Biochemist: The starting design is a nanobody against an archaeal DUF5611 domain-containing protein.

The target sequence is: MNSFEIKRGHGKSLENGGLKSLMEDEFGEINVDGNLFSGSFKGITTIKVEFMSITEIQVETETEPGASPEDTLAAHQAYNRFMENATSFTSKERTKRAKAKAKREAKAAAEKELQS

The nanobody sequence is: AVQLQASGGGFVQPGGSLRLSCAASGFTFSDYTMGWFRQAPGKEREFVSAISAPGGFMYYADSVKGRFTISRDNSKNTVYLQMNSLRAEDTATYYCAASEEDIALKPGDYDYWGQGTQVTVSS

This is the structural model for those sequences.
């Protein structure tokens, strides 16, 4: 699963059913198992979201290989709306933050390897 | 300067396979939607496939669905088009293109274009 940051001050809105409600708005029926939320919608055969903390969700999607362009588009737009509502970050902001995080983790791993 | 260099074209028999590559430079590759288009002589440039910047959403024209697969490797700044079960109708110049838009399905949605690579499918 891929890690996504939640904008400071927004993550409390996801507690107590908030995250489930945002998923239901876009994907319909949502299965809940503790902090794991799962659903599907059109070209997305499975979306899994784990509520790690008020600052982090982890997300995994699986897509239908044979989906029509129309179903793929609908799923893509639904995914973007959900992610923006859940994190308060746009797609561009999420990509930028993920790259910055990966760069910090790679640097930290390289420094640890040199110390050993 | 932005450069998109498509390669991997060639001459192949019907039913054959080719893998196209498009190497990009001069922009932040991971922020861009990458697309493949094709143009046969006397025809308009047509959409073939696209892959979003996050790499989670892949689009295919109906004419290639099930036969072609788009992929990308952000560490190599490269987008690929695996072309299986090729037909005479797939004969065209194939162009890669890059767009700042997260969803880009038309030529007008694309900011940068490669020179193209020729694919010829004939017995």
């Amino acid at each position: 699963m891929n890690s996504f940051e939640i904008k400071r001050g927004h993550g409390k809105s996801l507690e107590n059913g908030g995250l489930k409600s945002l998923m239901e708005d876009e994907f319909g029926e949502i299965n809940v198992d503790g902090n794991l939320f799962s659903g599907s919608f059109k070209g997305i055969t499975t979306i899994k979201v784990e509520f790690m903390s008020i600052t982090e969700i982890q997300v995994e999607t699986e897509t239908e290989p044979g989906a029509s362009p129309e179903d793929t588009l609908a799923a893509h737009q639904a995914y973007n709306r959900f992610m923006e509502n859940a994190t308060s970050f746009t797609s561009k902001e999420r990509t930028k933050r993920a790259k910055a995080k990966a760069k910090r983790e790679a640097k930290a791993a390289a420094e640890k390897e040199l110390q050993s | 300067a932005v450069q998109l260099q498509a390669s991997g074209g060639g001459f192949v028999q019907p039913g054959g396979s080719l893998r196209l590559s498009c190497a990009a430079s001069g922009f932040t590759f991971s922020d861009y939607t990458m697309g493949w288009f094709r143009q046969a002589p006397g025809k308009e440039r047509e959409f073939v496939s696209a892959i979003s910047a996050p790499g989670g959403f892949m689009y295919y024209a109906d004419s290639v669905k099930g036969r072609f697969t788009i992929s990308r490797d952000n560490s190599k700044n490269t987008v690929y088009l695996q072309m299986n079960s090729l037909r005479a109708e797939d004969t065209a110049t194939y162009y890669c293109a890059a767009s700042e838009e997260d969803i880009a399905l038309k030529p007008g949605d694309y900011d940068y274009w490669g020179q193209g690579t020729q694919v010829t499918v004939s017995s």

How does it sit?

Structural biologist: The structures and outcomes here are all computed, not measured. Numbering runs sequentially along each chain, without an antibody scheme. In CDR2, F57 and Y59 lie against the target helix carrying T72 and H76. In CDR3, I103 packs there too, and D102 hydrogen-bonds to target H76 and N80. In CDR1, D31 forms a salt bridge with target K99. This design is our initial baseline.

Biochemist: Which way, if any, would S52G with M58I move binding?

Structural biologist: Sharply downward, by prediction. Both original CDR2 residues only graze the target, S52 at H76 and M58 at T63 and T72. The mutant has no reliable pose, and such light contacts don't explain why.

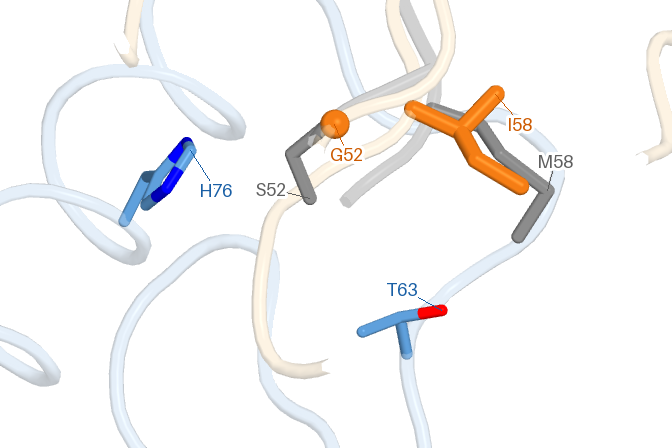
S52G and M58I near target T63 and H76, with old side chains gray, new ones orange and target residues blue. These views use one predicted model apiece and draw its polar contacts as dashes; a bond that most other predictions lack is treated as absent in the text.

Biochemist: What would you expect S30E with F57H to do to binding strength?

Structural biologist: Probably weaken it greatly; the model cannot place it confidently. Binder S30 has no steady contact, but F57 rests against target I44, T72, A75, H76 and Y79. A more polar ring may suit that largely nonpolar patch poorly, though neither replacement is isolated.

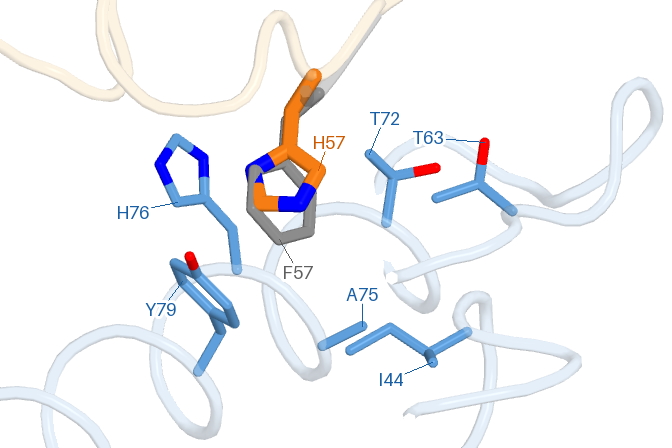
F57H among target I44, T72, A75, H76 and Y79.

Biochemist: Is S52D affinity-enhancing, affinity-reducing or neutral?

Structural biologist: Predicted to be affinity-enhancing, so it joins the baseline. Aspartate packs against target H76, which serine only brushes. Hydrogen bonds appear from binder S30, the E100 backbone and D102 to target K99, K92 and S91, respectively. These may outweigh the loss of F57's contact with target T72 and D102's bond to target H76.

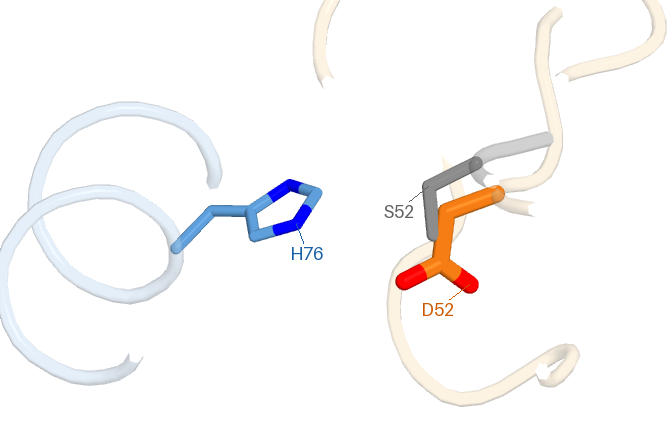
S52D beside target H76.

Biochemist: Say what T28A with F57Y does to the interaction.

Structural biologist: It loosens the modelled interaction severely, leaving no dependable pose. Binder T28 hardly reaches target K99, whereas F57 is surrounded by target residues. Its site may lack room for a hydroxyl, but T28A could contribute.

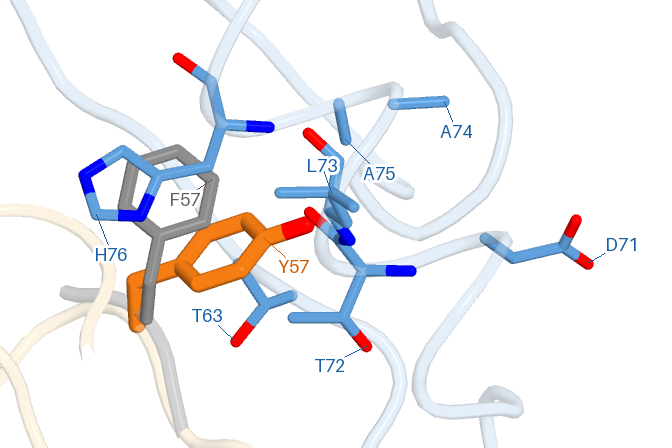
F57Y near target T63, T72, A75 and H76.

Biochemist: In what direction would D31Y with Y59N move binding?

Structural biologist: Far downward in the prediction, with no convincing placement. The pair removes both the charge that meets target K99 and the ring lying on target T72, L73 and H76. Either loss could matter.

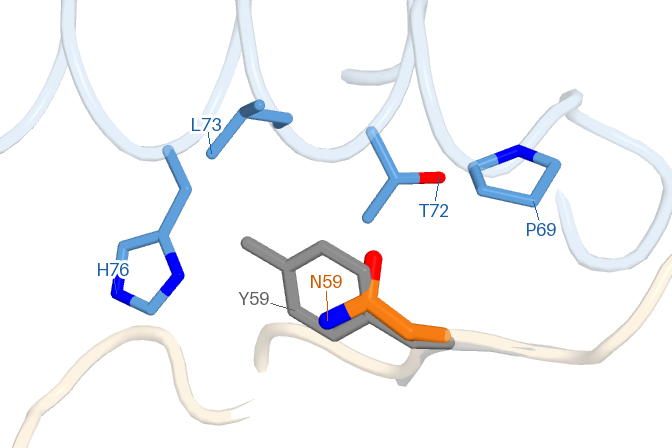
Y59N beside target P69, T72, L73 and H76.

Biochemist: What do you expect from D31T with P54L?

Structural biologist: I expect stronger binding, and both are carried forward. Threonine trades the salt bridge for packing on target K99. Leucine reaches target N2 and F4, where proline has no steady contact, and binder G56 and F57 engage target T61. The added packing plausibly helps, though the credit can't be divided.

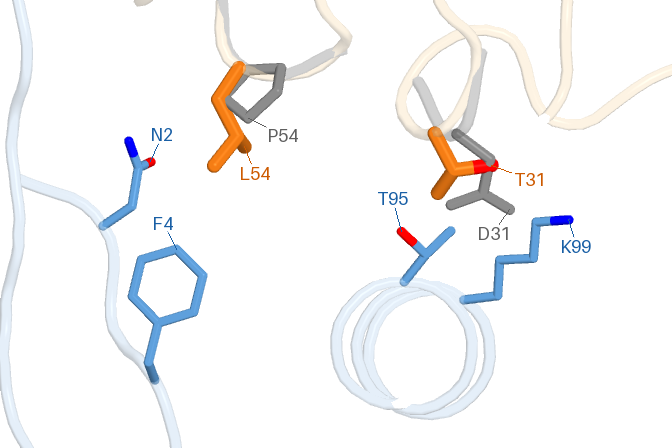
D31T and P54L with target N2, F4, T95 and K99.

Biochemist: How would you categorise Y59F?

Structural biologist: As strongly affinity-reducing in the model, which finds no trustworthy pose. The tyrosine packs along target P69, T72, L73 and H76 and hydrogen-bonds to that histidine. Phenylalanine lacks only the hydroxyl, suggesting that this bond is important.

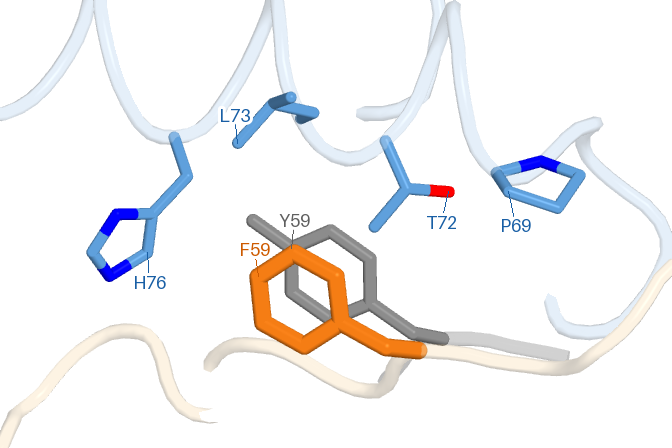
Y59F against target P69, T72, L73 and H76.

Biochemist: What does F57G do to the interaction?

Structural biologist: It is predicted to loosen it drastically, with no clear binding mode. The baseline ring touches target T45, T61, A75, H76 and Y79, bridging strands and helix. Glycine presumably leaves that space empty.

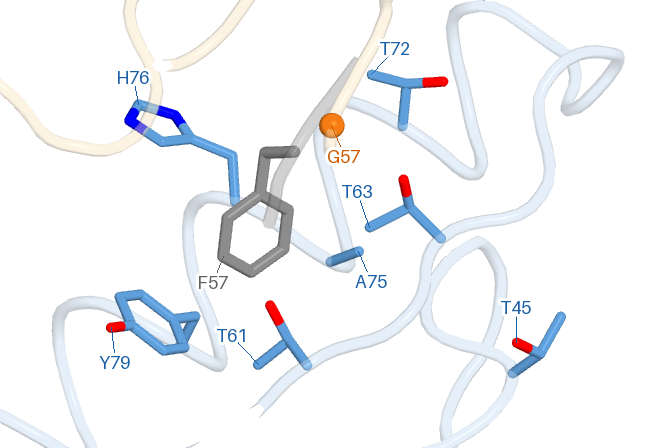
F57G among target T45, T61, A75, H76 and Y79.

Biochemist: Which way would D102H move binding?

Structural biologist: Neither way; predicted binding stays about level, and the baseline stands. Aspartate hydrogen-bonds to target N80 and S91, while histidine bonds to target T95 and the S91 backbone. One set of polar contacts seems to substitute for another.

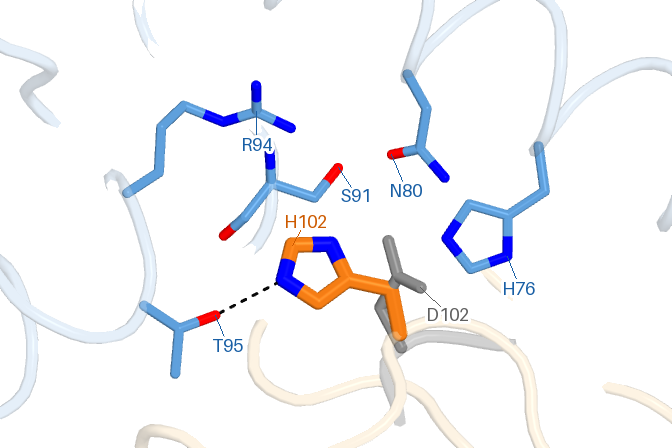
D102H near target N80, S91 and T95.

Biochemist: What would G55E do to binding strength?

Structural biologist: Probably little, by the model, so it isn't kept. Glycine has no steady contact; glutamate adds a salt bridge to target R94, packing on Y79 and a backbone bond to T61. However, binder L54 loses its packing on target N2 and F4, which may cancel the gain.

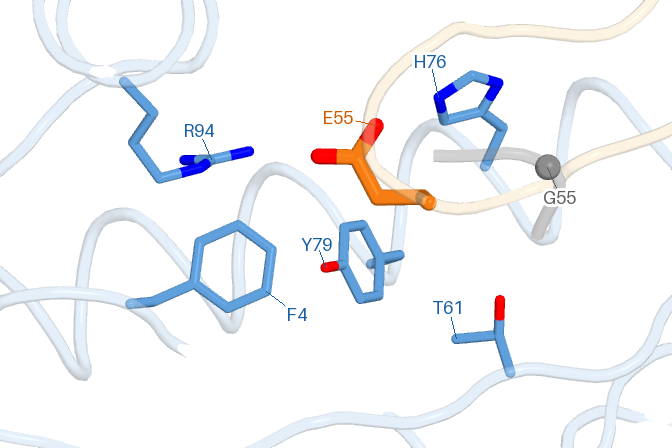
G55E with target F4, T61, Y79 and R94.

Biochemist: Categorise D52L with I103V.

Structural biologist: Heavily affinity-reducing as computed, with no credible pose. Leucine puts a nonpolar group where aspartate skims target H76, and valine shortens a side chain resting on target L73 and H76. Either could spoil the fit to this helix.

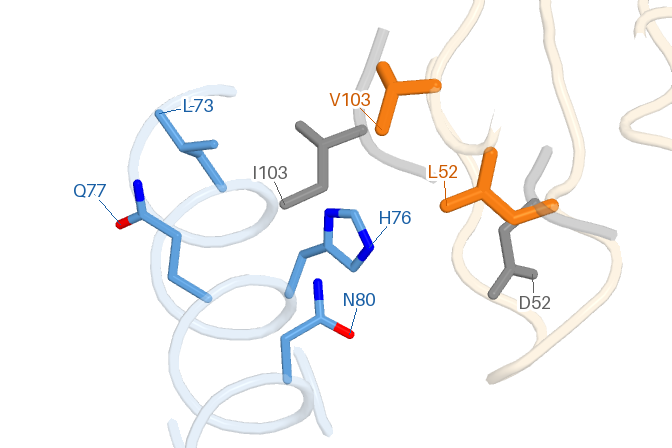
D52L and I103V near target L73, H76, Q77 and N80.

Biochemist: Say what Y59W with D102G does.

Structural biologist: It greatly loosens the predicted interaction, and the placement becomes uncertain. Tryptophan is bulkier and lacks tyrosine's hydroxyl for bonding to target H76, while glycine removes the side chain facing target N80 and S91. Both may cost something.

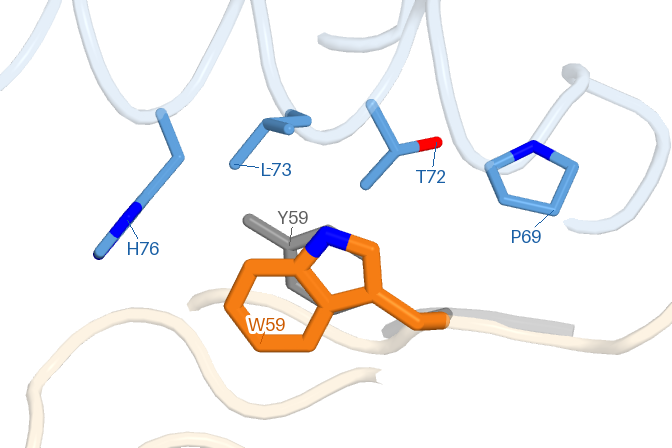
Y59W beside target P69, T72, L73 and H76.

Biochemist: In what direction would D52S with G55S move binding?

Structural biologist: Upward, by prediction, and this becomes the baseline. Position 52 returns to serine and still only grazes target H76. Binder S55 hydrogen-bonds to target H76, packs on Y79 and bonds through its backbone to T61. Unlike in the glutamate mutant, binder L54 stays on target F4. That points toward G55S, without isolating it.

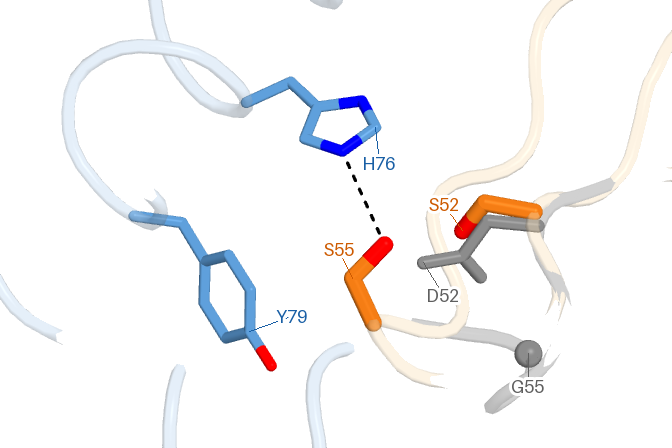
D52S and G55S with target H76 and Y79.

Biochemist: What would you expect of Y32E with D102S?

Structural biologist: Weaker predicted binding. Binder position 32 scarcely meets target K99 either way. In this baseline, D102 hydrogen-bonds to target H76, N80 and S91, and serine keeps only the last. That may contribute, but so may the new charge at 32.

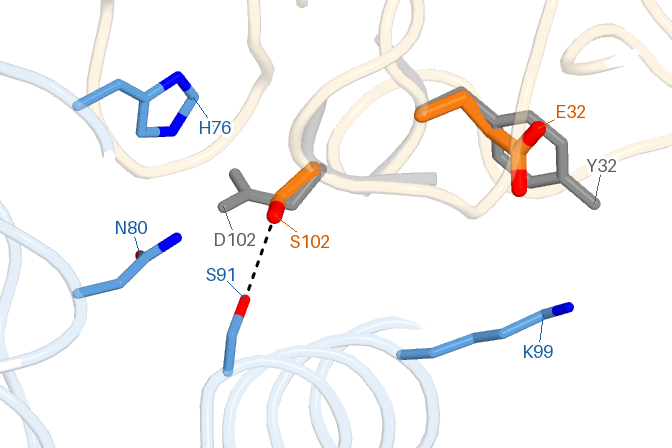
Y32E and D102S with target H76, N80, S91 and K99.

Biochemist: Which category fits M58L with D102Q?

Structural biologist: Roughly affinity-neutral in the model, so neither is kept. Binder position 58 stays peripheral, and glutamine gives up aspartate's hydrogen bonds. Those bonds may be dispensable, or offset by gains such as a bond from binder K65 to the target G66 backbone.

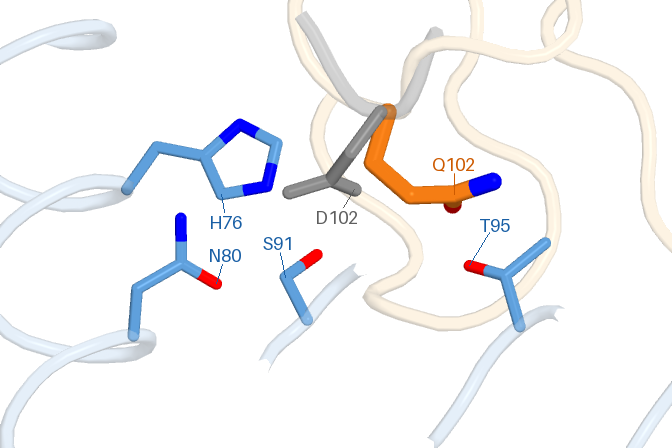
D102Q near target H76, N80, S91 and T95.

Biochemist: What does T31D with L54N do to the interaction?

Structural biologist: It loosens the computed interaction greatly, despite restoring the salt bridge to target K99. Asparagine bonds to target T95 but loses leucine's packing on F4 and A98 and its backbone bond to N2. Lost nonpolar contact is a plausible cause, although both replacements are in play.

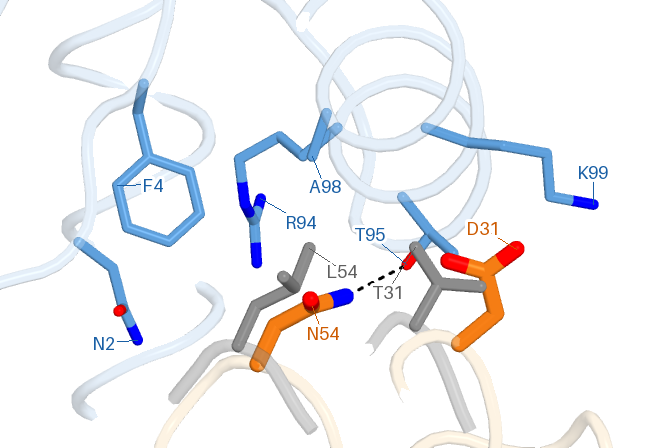
T31D and L54N with target N2, F4, T95, A98 and K99.

Biochemist: Which way would L54K move binding?

Structural biologist: Downward, as modelled. Lysine keeps the backbone bond to target N2 and still lies against F4, but loses A98. Its long chain may partly imitate leucine, while its charge perhaps fits poorly near the target's lysine-rich helix.

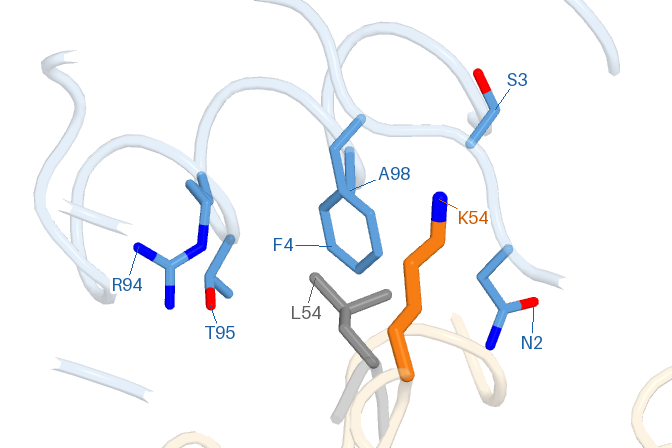
L54K among target N2, F4, R94 and A98.

Biochemist: What would you expect T31A with Y59M to do?

Structural biologist: I would expect much weaker binding; no reliable pose emerges. Alanine trims a side chain touching target A98 and K99. Methionine has neither tyrosine's ring nor its hydroxyl for target H76, and Y59F suggests that this alone could be enough.

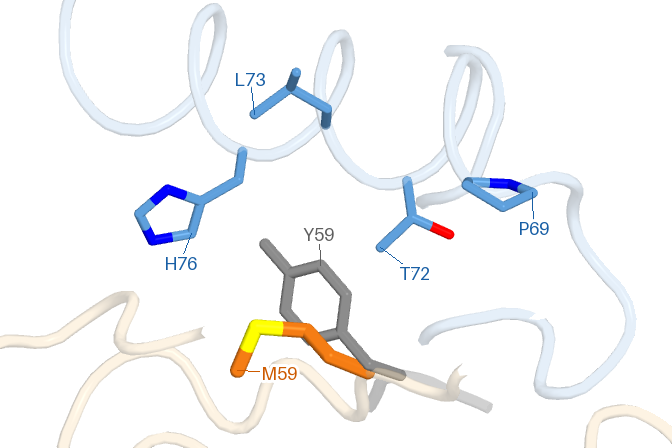
Y59M beside target P69, T72, L73 and H76.

Biochemist: Which design comes out best overall?

Structural biologist: The one carrying D31T, P54L and G55S, with position 52 back at serine. It is predicted to bind far better than the start, with a confidently modelled interface.

Its sequence is: AVQLQASGGGFVQPGGSLRLSCAASGFTFSTYTMGWFRQAPGKEREFVSAISALSGFMYYADSVKGRFTISRDNSKNTVYLQMNSLRAEDTATYYCAASEEDIALKPGDYDYWGQGTQVTVSS

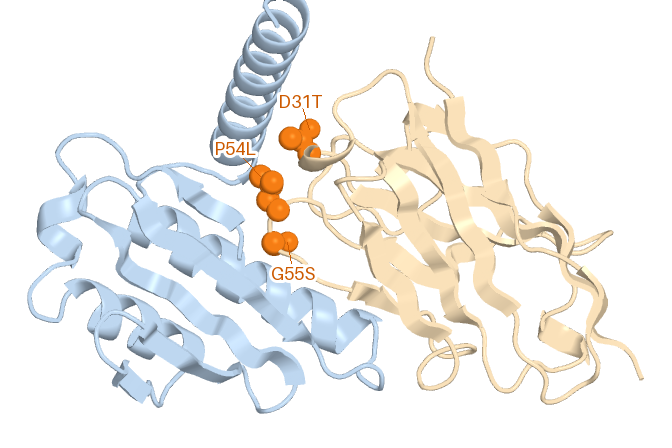
The whole final complex, with the target pale blue, the binder pale orange and side chains that differ from the start as orange spheres.

Biochemist: So what does this target want from a binder?

Structural biologist: The predictions favor surrounding target H76 with close packing and hydrogen bonds. On the binder, that means phenylalanine at 57, tyrosine with its hydroxyl at 59 and a small polar serine at 55, with nonpolar I103 alongside. They also favor leucine at 54 against target F4 and A98, accompanied by threonine at 31 against target A98 and K99. Binder position 102 is more tolerant, accepting polar histidine or glutamine in place of aspartate.

They disfavor every tested change to F57 or Y59, and lysine at 54. Asparagine at 54 and very small residues at 102 also look risky, though they appear only in double mutants. A new salt bridge seems to offer no net gain when it comes at the cost of packing on target F4.